User: A glutamate sits on a helix of Pseudomonas transketolase, with two isoleucines nearby. How does this antibody Fv meet that site?

Target: MVVVSSAALPEILSIGLHAALEGWNEVAHLHVQDMDGLQANWLTAGDGQRTLAAESACEASALLRAVSKRCYLLDLESDGQVRLAWLGSVCGHELRCLQLDPALNRQGSPVTQVEQVVDVARMLVKRILEERFLAV

Starting Fv: VH: QLQLQESGPGLVKPSETLTLTCTVSGGSINVFFNRLVWIRQPPGKGLEWIGHIYDNGKTKYNPSLKSRVTVSVDTSKNQFSLKLNSVAATDTALYYCARYDYDDDGYGYLIWGQGTLVTVSS VL: QSALTQPASVSGSPGQSITISCTGTSSDVVSYYSVSWYQQHPGKAPELMIYKDSTRPSGVSDRFSGSKSGNTASLTISGLQAEDEADYYCSSLTYKIRLVFGGGTKLTVL

This is the structural model for those sequences.
């Protein structure tokens, strides 16, 4: 599965998450710094001109092409935003959105928020494995 | 006030192991997601990141040094250490310890130690 | 080789404004995490001047300002003074959370 974060998320959470996921082969971390540019590129690639060159120019599609269609995207957002939720439409991956509190003091510590992400990721990895088993 | 101070030998022979220790005072060595960092600066050259250790014990190292570097923490002494194996003249540098800390909005920066000169010579 | 490129030197006269650039050698370094700037006087440890691209920590003169556009960060020093003569380093984190520094820029005040 892929955990997705952006520059809208405070660095302490992205850094803490990266450290917590280090060495976990079933989970990758995708950090998107230029969200507006990535979305604009995706919208331009999908303007109704369907050529192999136009679809090959989509950066979001290139990032997600190698990700198994059975994998989840876990989109980390804050302040009620859904800035990266459109990634679920790019290659058809199932997306889950998790809202984090950037204030870092109202809902829990940075450690607690990273633990929530890890717990959700563990649940989604378990679900992938169960679905693969049952698909036979 | 948080303060960091490097200690260790100023002179090390080629092929031997350099060991440096950083003592943290004015606060706990372990805070949320901080990183305890080693950086060096060869004479007249720029800054080079050596490696760091997270509060959870996981490490990251500069790929050019990874085979020779170990960073460790002793929380009972409020200290962390650098071990650099098989040193050569090119390892002569000013060595800094540092801590990557965060502001209230969760954005990070380095707090630096004073630096200690290490010369590799026979 | 540095992942962040800075000019080797810049110079200015007292009272002038100067700008030091910091450009990622690949787009993933500067565009992934925020840029910090450190000032280093001879024989002293680096000191934080700017972090979070444009934020001054408490105690840093408002003559120092930072900005970032695309793959290039900039440090601007207005009202140049003799005490500003130092080495300046930009710093960021790579996607893999590796700390990187620019090659450094020597500022000379004429």
């Amino acid at each position: 599965m892929v955990v997705v974060s952006s520059a809208a998320l405070p660095e302490i959470l992205s850094i803490g998450l990266h450290a917590a996921l280090e060495g976990w082969n079933e989970v990758a971390h995708l950090h998107v710094q230029d969200m507006d540019g990535l979305q604009a590129n995706w919208l331009t690639a999908g303007d109704g001109q369907r050529t192999l060159a136009a679809e090959s120019a989509c950066e979001a599609s290139a990032l997600l092409r190698a990700v198994s269609k059975r994998c989840y995207l876990l989109d980390l957002e804050s302040d009620g935003q859904v800035r990266l939720a459109w990634l679920g439409s790019v290659c058809g991956h199932e997306l889950r959105c998790l809202q984090l509190d950037p204030a870092l003091n109202r809902q829990g510590s940075p450690v607690t928020q990273v633990e929530q992400v890890v717990d959700v990721a563990r649940m989604l990895v378990k679900r992938i494995l169960e679905e693969r088993f049952l698909a036979v | 006030q948080l303060q960091l101070q490097e200690s260790g030998p100023g002179l090390v022979k080629p092929s031997e192991t350099l060991t440096l220790t950083c003592t943290v005072s004015g606060g706990s060595i372990n805070v949320f997601f901080n990183r305890l960092v080693w950086i060096r600066q060869p004479p007249g050259k720029g800054l080079e990141w050596i490696g760091h250790i997270y509060d959870n014990g996981k490490t990251k190292y500069n790929p050019s040094l990874k085979s020779r570097v170990t960073v460790s923490v002793d929380t009972s002494k409020n200290q962390f250490s650098l071990k650099l194996n098989s040193v050569a003249a090119t390892d002569t540098a000013l060595y800094y310890c540092a801590r990557y800390d965060y502001d209230d909005d969760g954005y990070g920066y380095l707090i630096w130690g004073q630096g200690t000169l290490v010369t590799v010579s026979s | 080789q540095s992942a962040l490129t800075q000019p080797a030197s810049v110079s200015g006269s007292p009272g002038q404004s100067i700008t030091i650039s910091c450009t990622g050698t690949s787009s993933d370094v500067v565009s992934y995490y925020s840029v910090s700037w450190y000032q280093q006087h001879p024989g002293k440890a680096p000191e934080l001047m700017i972090y979070k691209d444009s934020t001054r920590p408490s105690g840093v003169s408002d003559r120092f300002s930072g900005s970032k556009s695309g793959n290039t960060a900039s440090l601007t020093i207005s009202g140049l003074q003799a005490e500003d003569e130092a080495d300046y380093y930009c710093s960021s984190l790579t996607y893999k959370i590796r700390l990187v520094f620019g090659g450094g820029t020597k500022l000379t005040v004429l």

Model: All structures and outcomes here are computed predictions, with no experimental check. Numbering is sequential along each chain, not by an antibody scheme.

The glutamate, target E11, hydrogen bonds with VL S34 and the backbone of CDR-H3. Target I12 and I15 lie against aromatic and aliphatic side chains of the Fv, while VH K60 forms a salt bridge with target E22.

User: What does VL I97G do?

Model: Computed binding goes down sharply. In CDR-L3, the isoleucine rests against target I15 and H18, whereas the glycine variant cannot be placed reliably on the target. Losing nonpolar surface and loosening the loop may both contribute. The starting Fv remains the current lead.

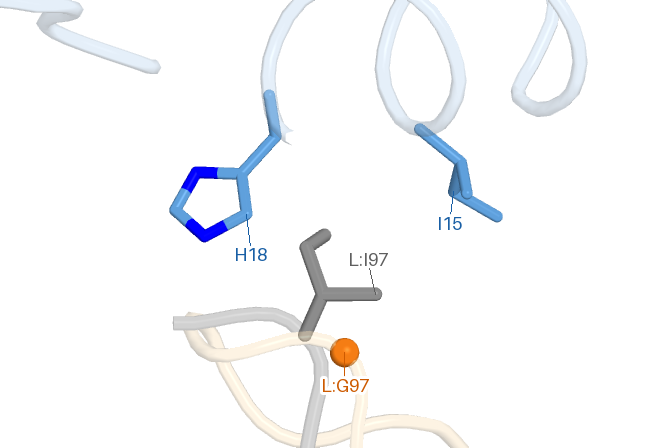
VL I97G beside target I15 and H18, with the old side chain gray, the new one orange and target residues blue. The close-ups each come from a single predicted structure, whose polar contacts are dashed; the text goes by what most predictions agree on, which may be fewer bonds.

User: How about VH R35L?

Model: Predicted affinity increases, and this variant becomes the current lead. Both arginine and leucine at this CDR-H1 position only graze target I15, so the contacts do not explain the gain. Possibly an uncharged side chain is easier to accommodate near that hydrophobic residue.

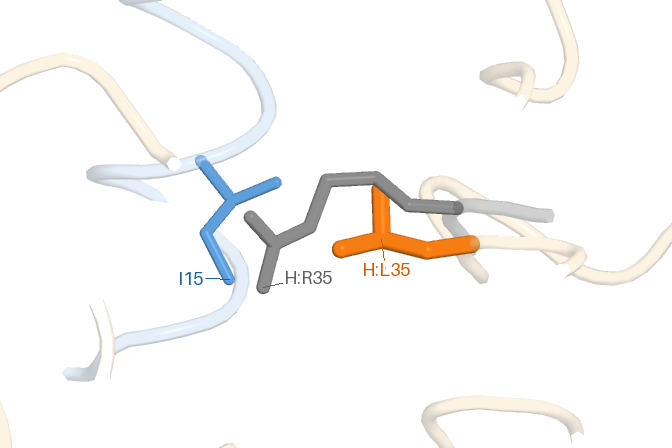
VH R35L with target I15.

User: And VL T55E?

Model: Computed binding is essentially unchanged. Neither threonine nor glutamate at this CDR-L2 position keeps in contact with the target, which probably explains why the added charge matters little. The mutation is not kept.

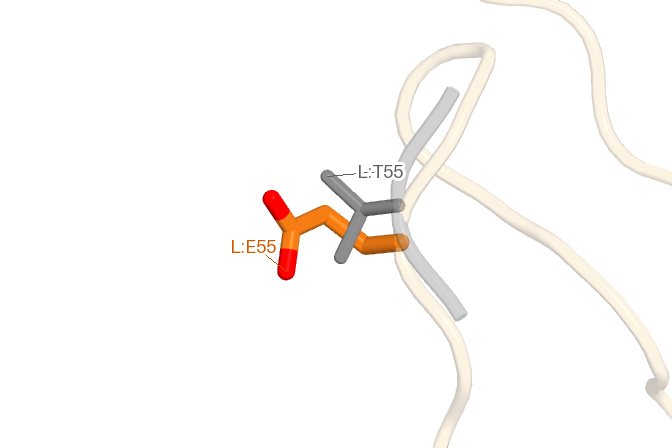
VL T55E, with no target residue near enough to draw.

User: What happens with VH Y100H?

Model: It is expected to enhance affinity, and joins VH R35L in the current lead. The CDR-H3 tyrosine hydrogen bonds to target E11 and lies against I15, while histidine merely brushes I15. Relative to the previous lead, however, VL Y33 gains contact with target H31, and VL Y95 with target L30. The smaller ring may let VL settle more favorably, outweighing the lost hydrogen bond.

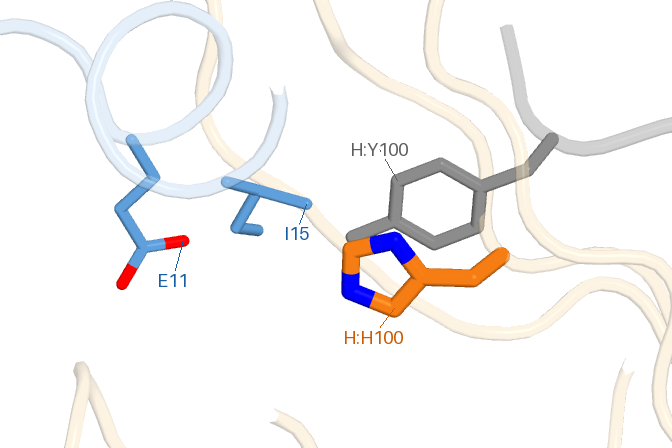
VH Y100H with target E11 and I15.

User: How does VL Y95G compare?

Model: Computed binding goes up, so the current lead takes this mutation too. The CDR-L3 tyrosine lies along target H29, L30 and H31 and hydrogen bonds to the H29 backbone. Glycine only skims target H18, H29 and H31. Those losses do not account for a gain, but glycine tolerates backbone angles that other residues resist, and it may relieve strain or crowding in the loop.

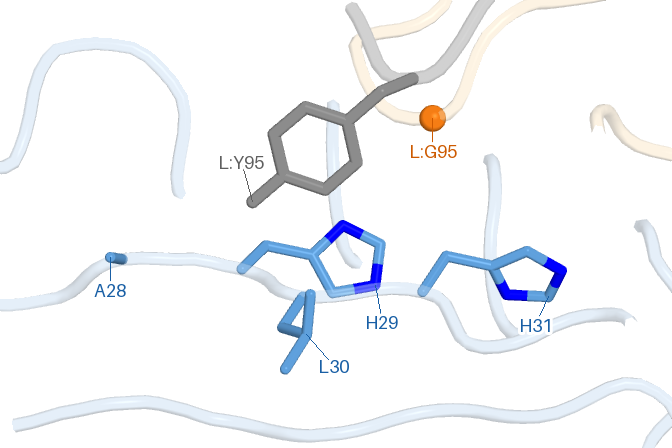
VL Y95G with target A28, H29, L30 and H31.

User: What is the effect of VL Y33S?

Model: Predicted affinity decreases greatly, and the current lead stands. This CDR-L1 tyrosine spans target E11, S14 and I15 on the helix and H31 on a strand. Serine retains only E11, apparently being too short to bridge the two.

Elsewhere, VH N56 and K58 lose hydrogen bonds to the backbone of target A19 and E22, respectively, and VH Y107 leaves target E11. New contacts of VH D55 with target A19 and VL Y32 with target H31 evidently fail to compensate.

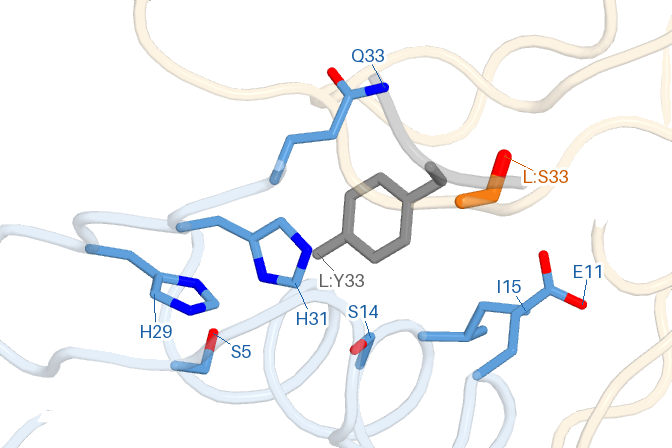
VL Y33S among target residues including E11, S14, I15 and H31.

User: What about VL V29N?

Model: This mutation is expected to reduce affinity and is not kept. The CDR-L1 valine has glancing contact with target D34 and E59, and asparagine has similarly faint contact with target Q33. Nearby, VL Y32 picks up target H31 and Q33, while VL Y33 loses H31. That suggests the valine helps position the loop, a role a polar amide may fill less well.

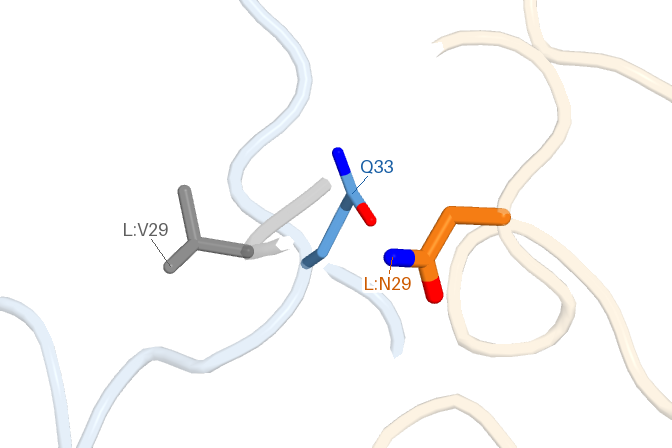
VL V29N near target Q33, with the old binder laid onto the new pose.

User: Does VH F32I change anything?

Model: Predicted affinity stays about level. Phenylalanine and isoleucine at this CDR-H1 position both rest on target V111, so that hydrophobic contact does not seem to require a ring. The current lead keeps phenylalanine.

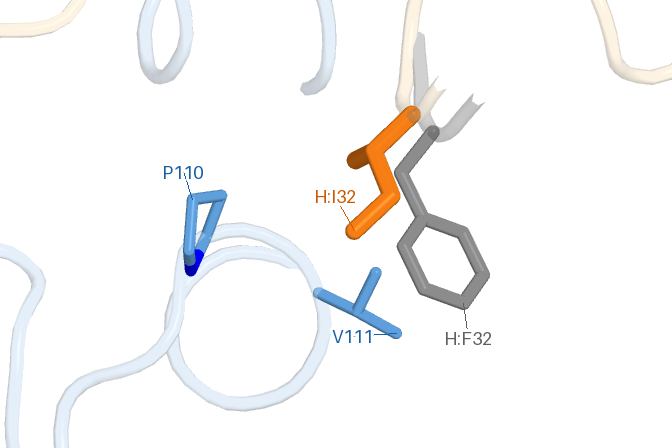
VH F32I with target P110 and V111.

User: How does VL K96Y fare?

Model: Computed binding goes down by a wide margin, so lysine stays. In the current lead, this CDR-L3 residue hydrogen bonds through its backbone to target H18. Tyrosine instead covers target E11, S14, I15 and H31, the patch that VL Y33 otherwise occupies.

VL Y33 loses its helix contacts and hydrogen bonds to target Q33, which VL Y32 now also touches, while VH Y54 reaches target I15. The new ring appears to compete for an occupied surface and shift the pose.

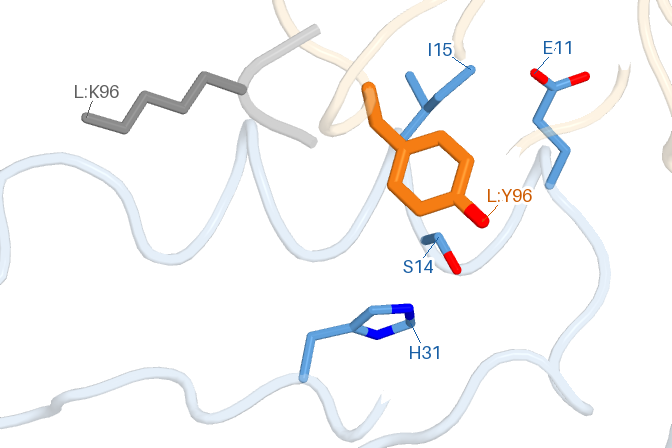
VL K96Y with target E11, S14, I15 and H31, with the old binder laid onto the new pose.

User: And VL Y33W?

Model: A large decrease in affinity is predicted, leaving the current lead as it is. Tryptophan keeps the tyrosine's contacts with target E11, S14 and I15 but misses H31. The backbone hydrogen bond between VL K96 and target H18 also disappears. Being aromatic is apparently not enough here, and the bulkier ring may fit poorly between helix and strand.

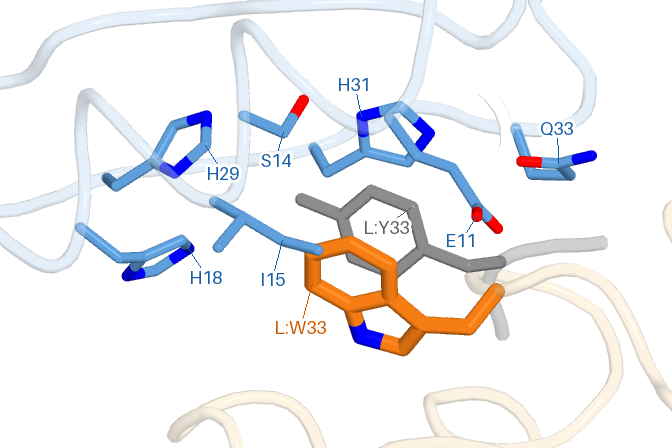
VL Y33W among target residues including E11, S14, I15, H18 and H31.

User: What does VL Y33D give?

Model: Predicted affinity decreases, and the variant is set aside. Aspartate touches target A7 and hydrogen bonds to H31, but gives up the tyrosine's helix contacts. VL S34 also loses its hydrogen bonds to target E11, perhaps because the new carboxylate repels that glutamate. VH H100 gains a hydrogen bond to target E11 and VH Y54 meets target I15, seemingly too little to offset the losses.

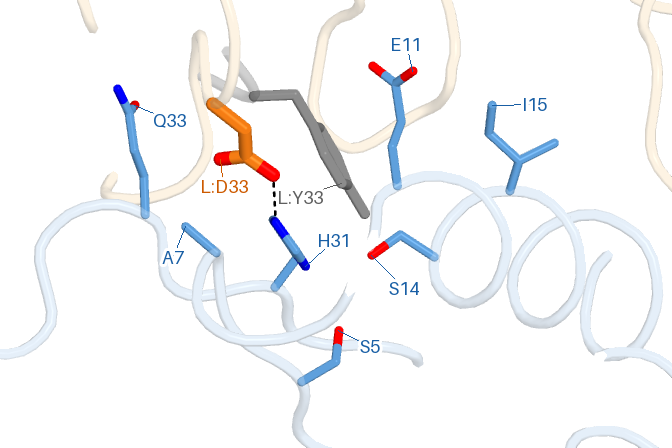
VL Y33D among target residues including A7, E11, S14, I15 and H31.

User: And with VL Y33Q?

Model: Computed binding goes down, so tyrosine stays. Glutamine lies against target H31 and hydrogen bonds to it, but leaves E11, S14 and I15, although VL K96 adds contact with target H18.

Glutamine and aspartate both hold target H31 and cost less than serine or tryptophan, which lose it. A reasonable inference is that the strand contact matters, and that tyrosine is favored because it reaches the helix as well.

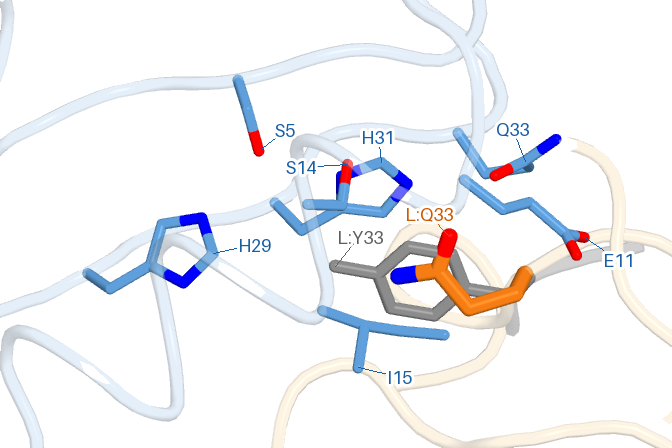
VL Y33Q among target residues including E11, S14, I15 and H31.

User: What happens with VH F32Y?

Model: No appreciable change in affinity is expected. Tyrosine sits against target V111 just as phenylalanine does, and its hydroxyl gains no hydrogen bond to the target. As with isoleucine, enough nonpolar surface seems to be all this spot needs. The current lead is unchanged.

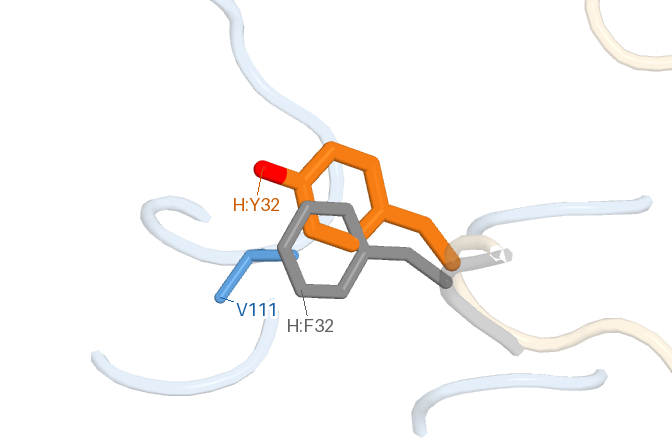
VH F32Y with target V111.

User: How about VL L93I?

Model: Computed binding holds roughly steady, and leucine is retained. The CDR-L3 leucine sits against target I15, which isoleucine scarcely reaches. VH Y102 also loses target I15, while VL V30 gains a hydrogen bond with target D34, backbone to backbone. These changes may roughly cancel.

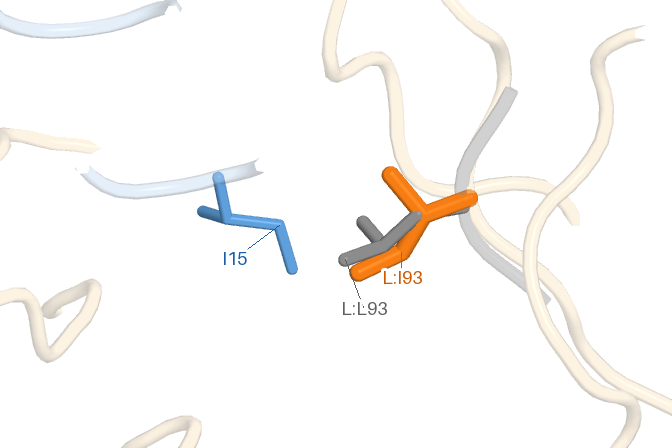
VL L93I with target I15.

User: Which variant ranks highest overall?

Model: The one combining VH R35L, VH Y100H and VL Y95G. Its predicted affinity is far above that of the starting Fv, and its interface is modelled with confidence.

Its sequence: VH: QLQLQESGPGLVKPSETLTLTCTVSGGSINVFFNLLVWIRQPPGKGLEWIGHIYDNGKTKYNPSLKSRVTVSVDTSKNQFSLKLNSVAATDTALYYCARHDYDDDGYGYLIWGQGTLVTVSS VL: QSALTQPASVSGSPGQSITISCTGTSSDVVSYYSVSWYQQHPGKAPELMIYKDSTRPSGVSDRFSGSKSGNTASLTISGLQAEDEADYYCSSLTGKIRLVFGGGTKLTVL

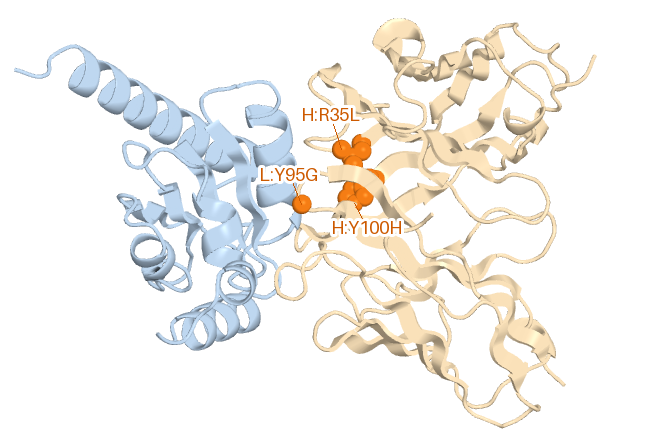
The whole final complex, with the target pale blue, the binder pale orange and side chains that differ from the start as orange spheres.

User: So what does this target want from a binder?

Model: The predictions favor hydrogen bond partners for target E11 and nonpolar cover for the isoleucines beside it. VL S34 and the backbone of VH G106 and G108 engage E11. VH F33 and Y102 cover target I12, while VH Y102, VL L93 and VL I97 meet target I15. Further along, VH N56 and K58 hydrogen bond to the target backbone around A19, and VH K60 pairs with target E22. Most of these roles rest on modelled contacts alone.

Among the mutated positions, the strongest preferences are tyrosine at VL 33, bridging helix and strand, and isoleucine over glycine at VL 97. The predictions also favor leucine at VH 35, histidine at VH 100 and glycine at VL 95, all smaller than the residues they replace and hardly in contact with the target. VH 32 accepts phenylalanine, isoleucine or tyrosine, and VL 93 accepts leucine or isoleucine.

They argue against replacing VL Y33 with a smaller polar residue or a larger ring, stripping the side chain from VL I97, putting asparagine at VL 29, or adding a competing tyrosine at VL 96.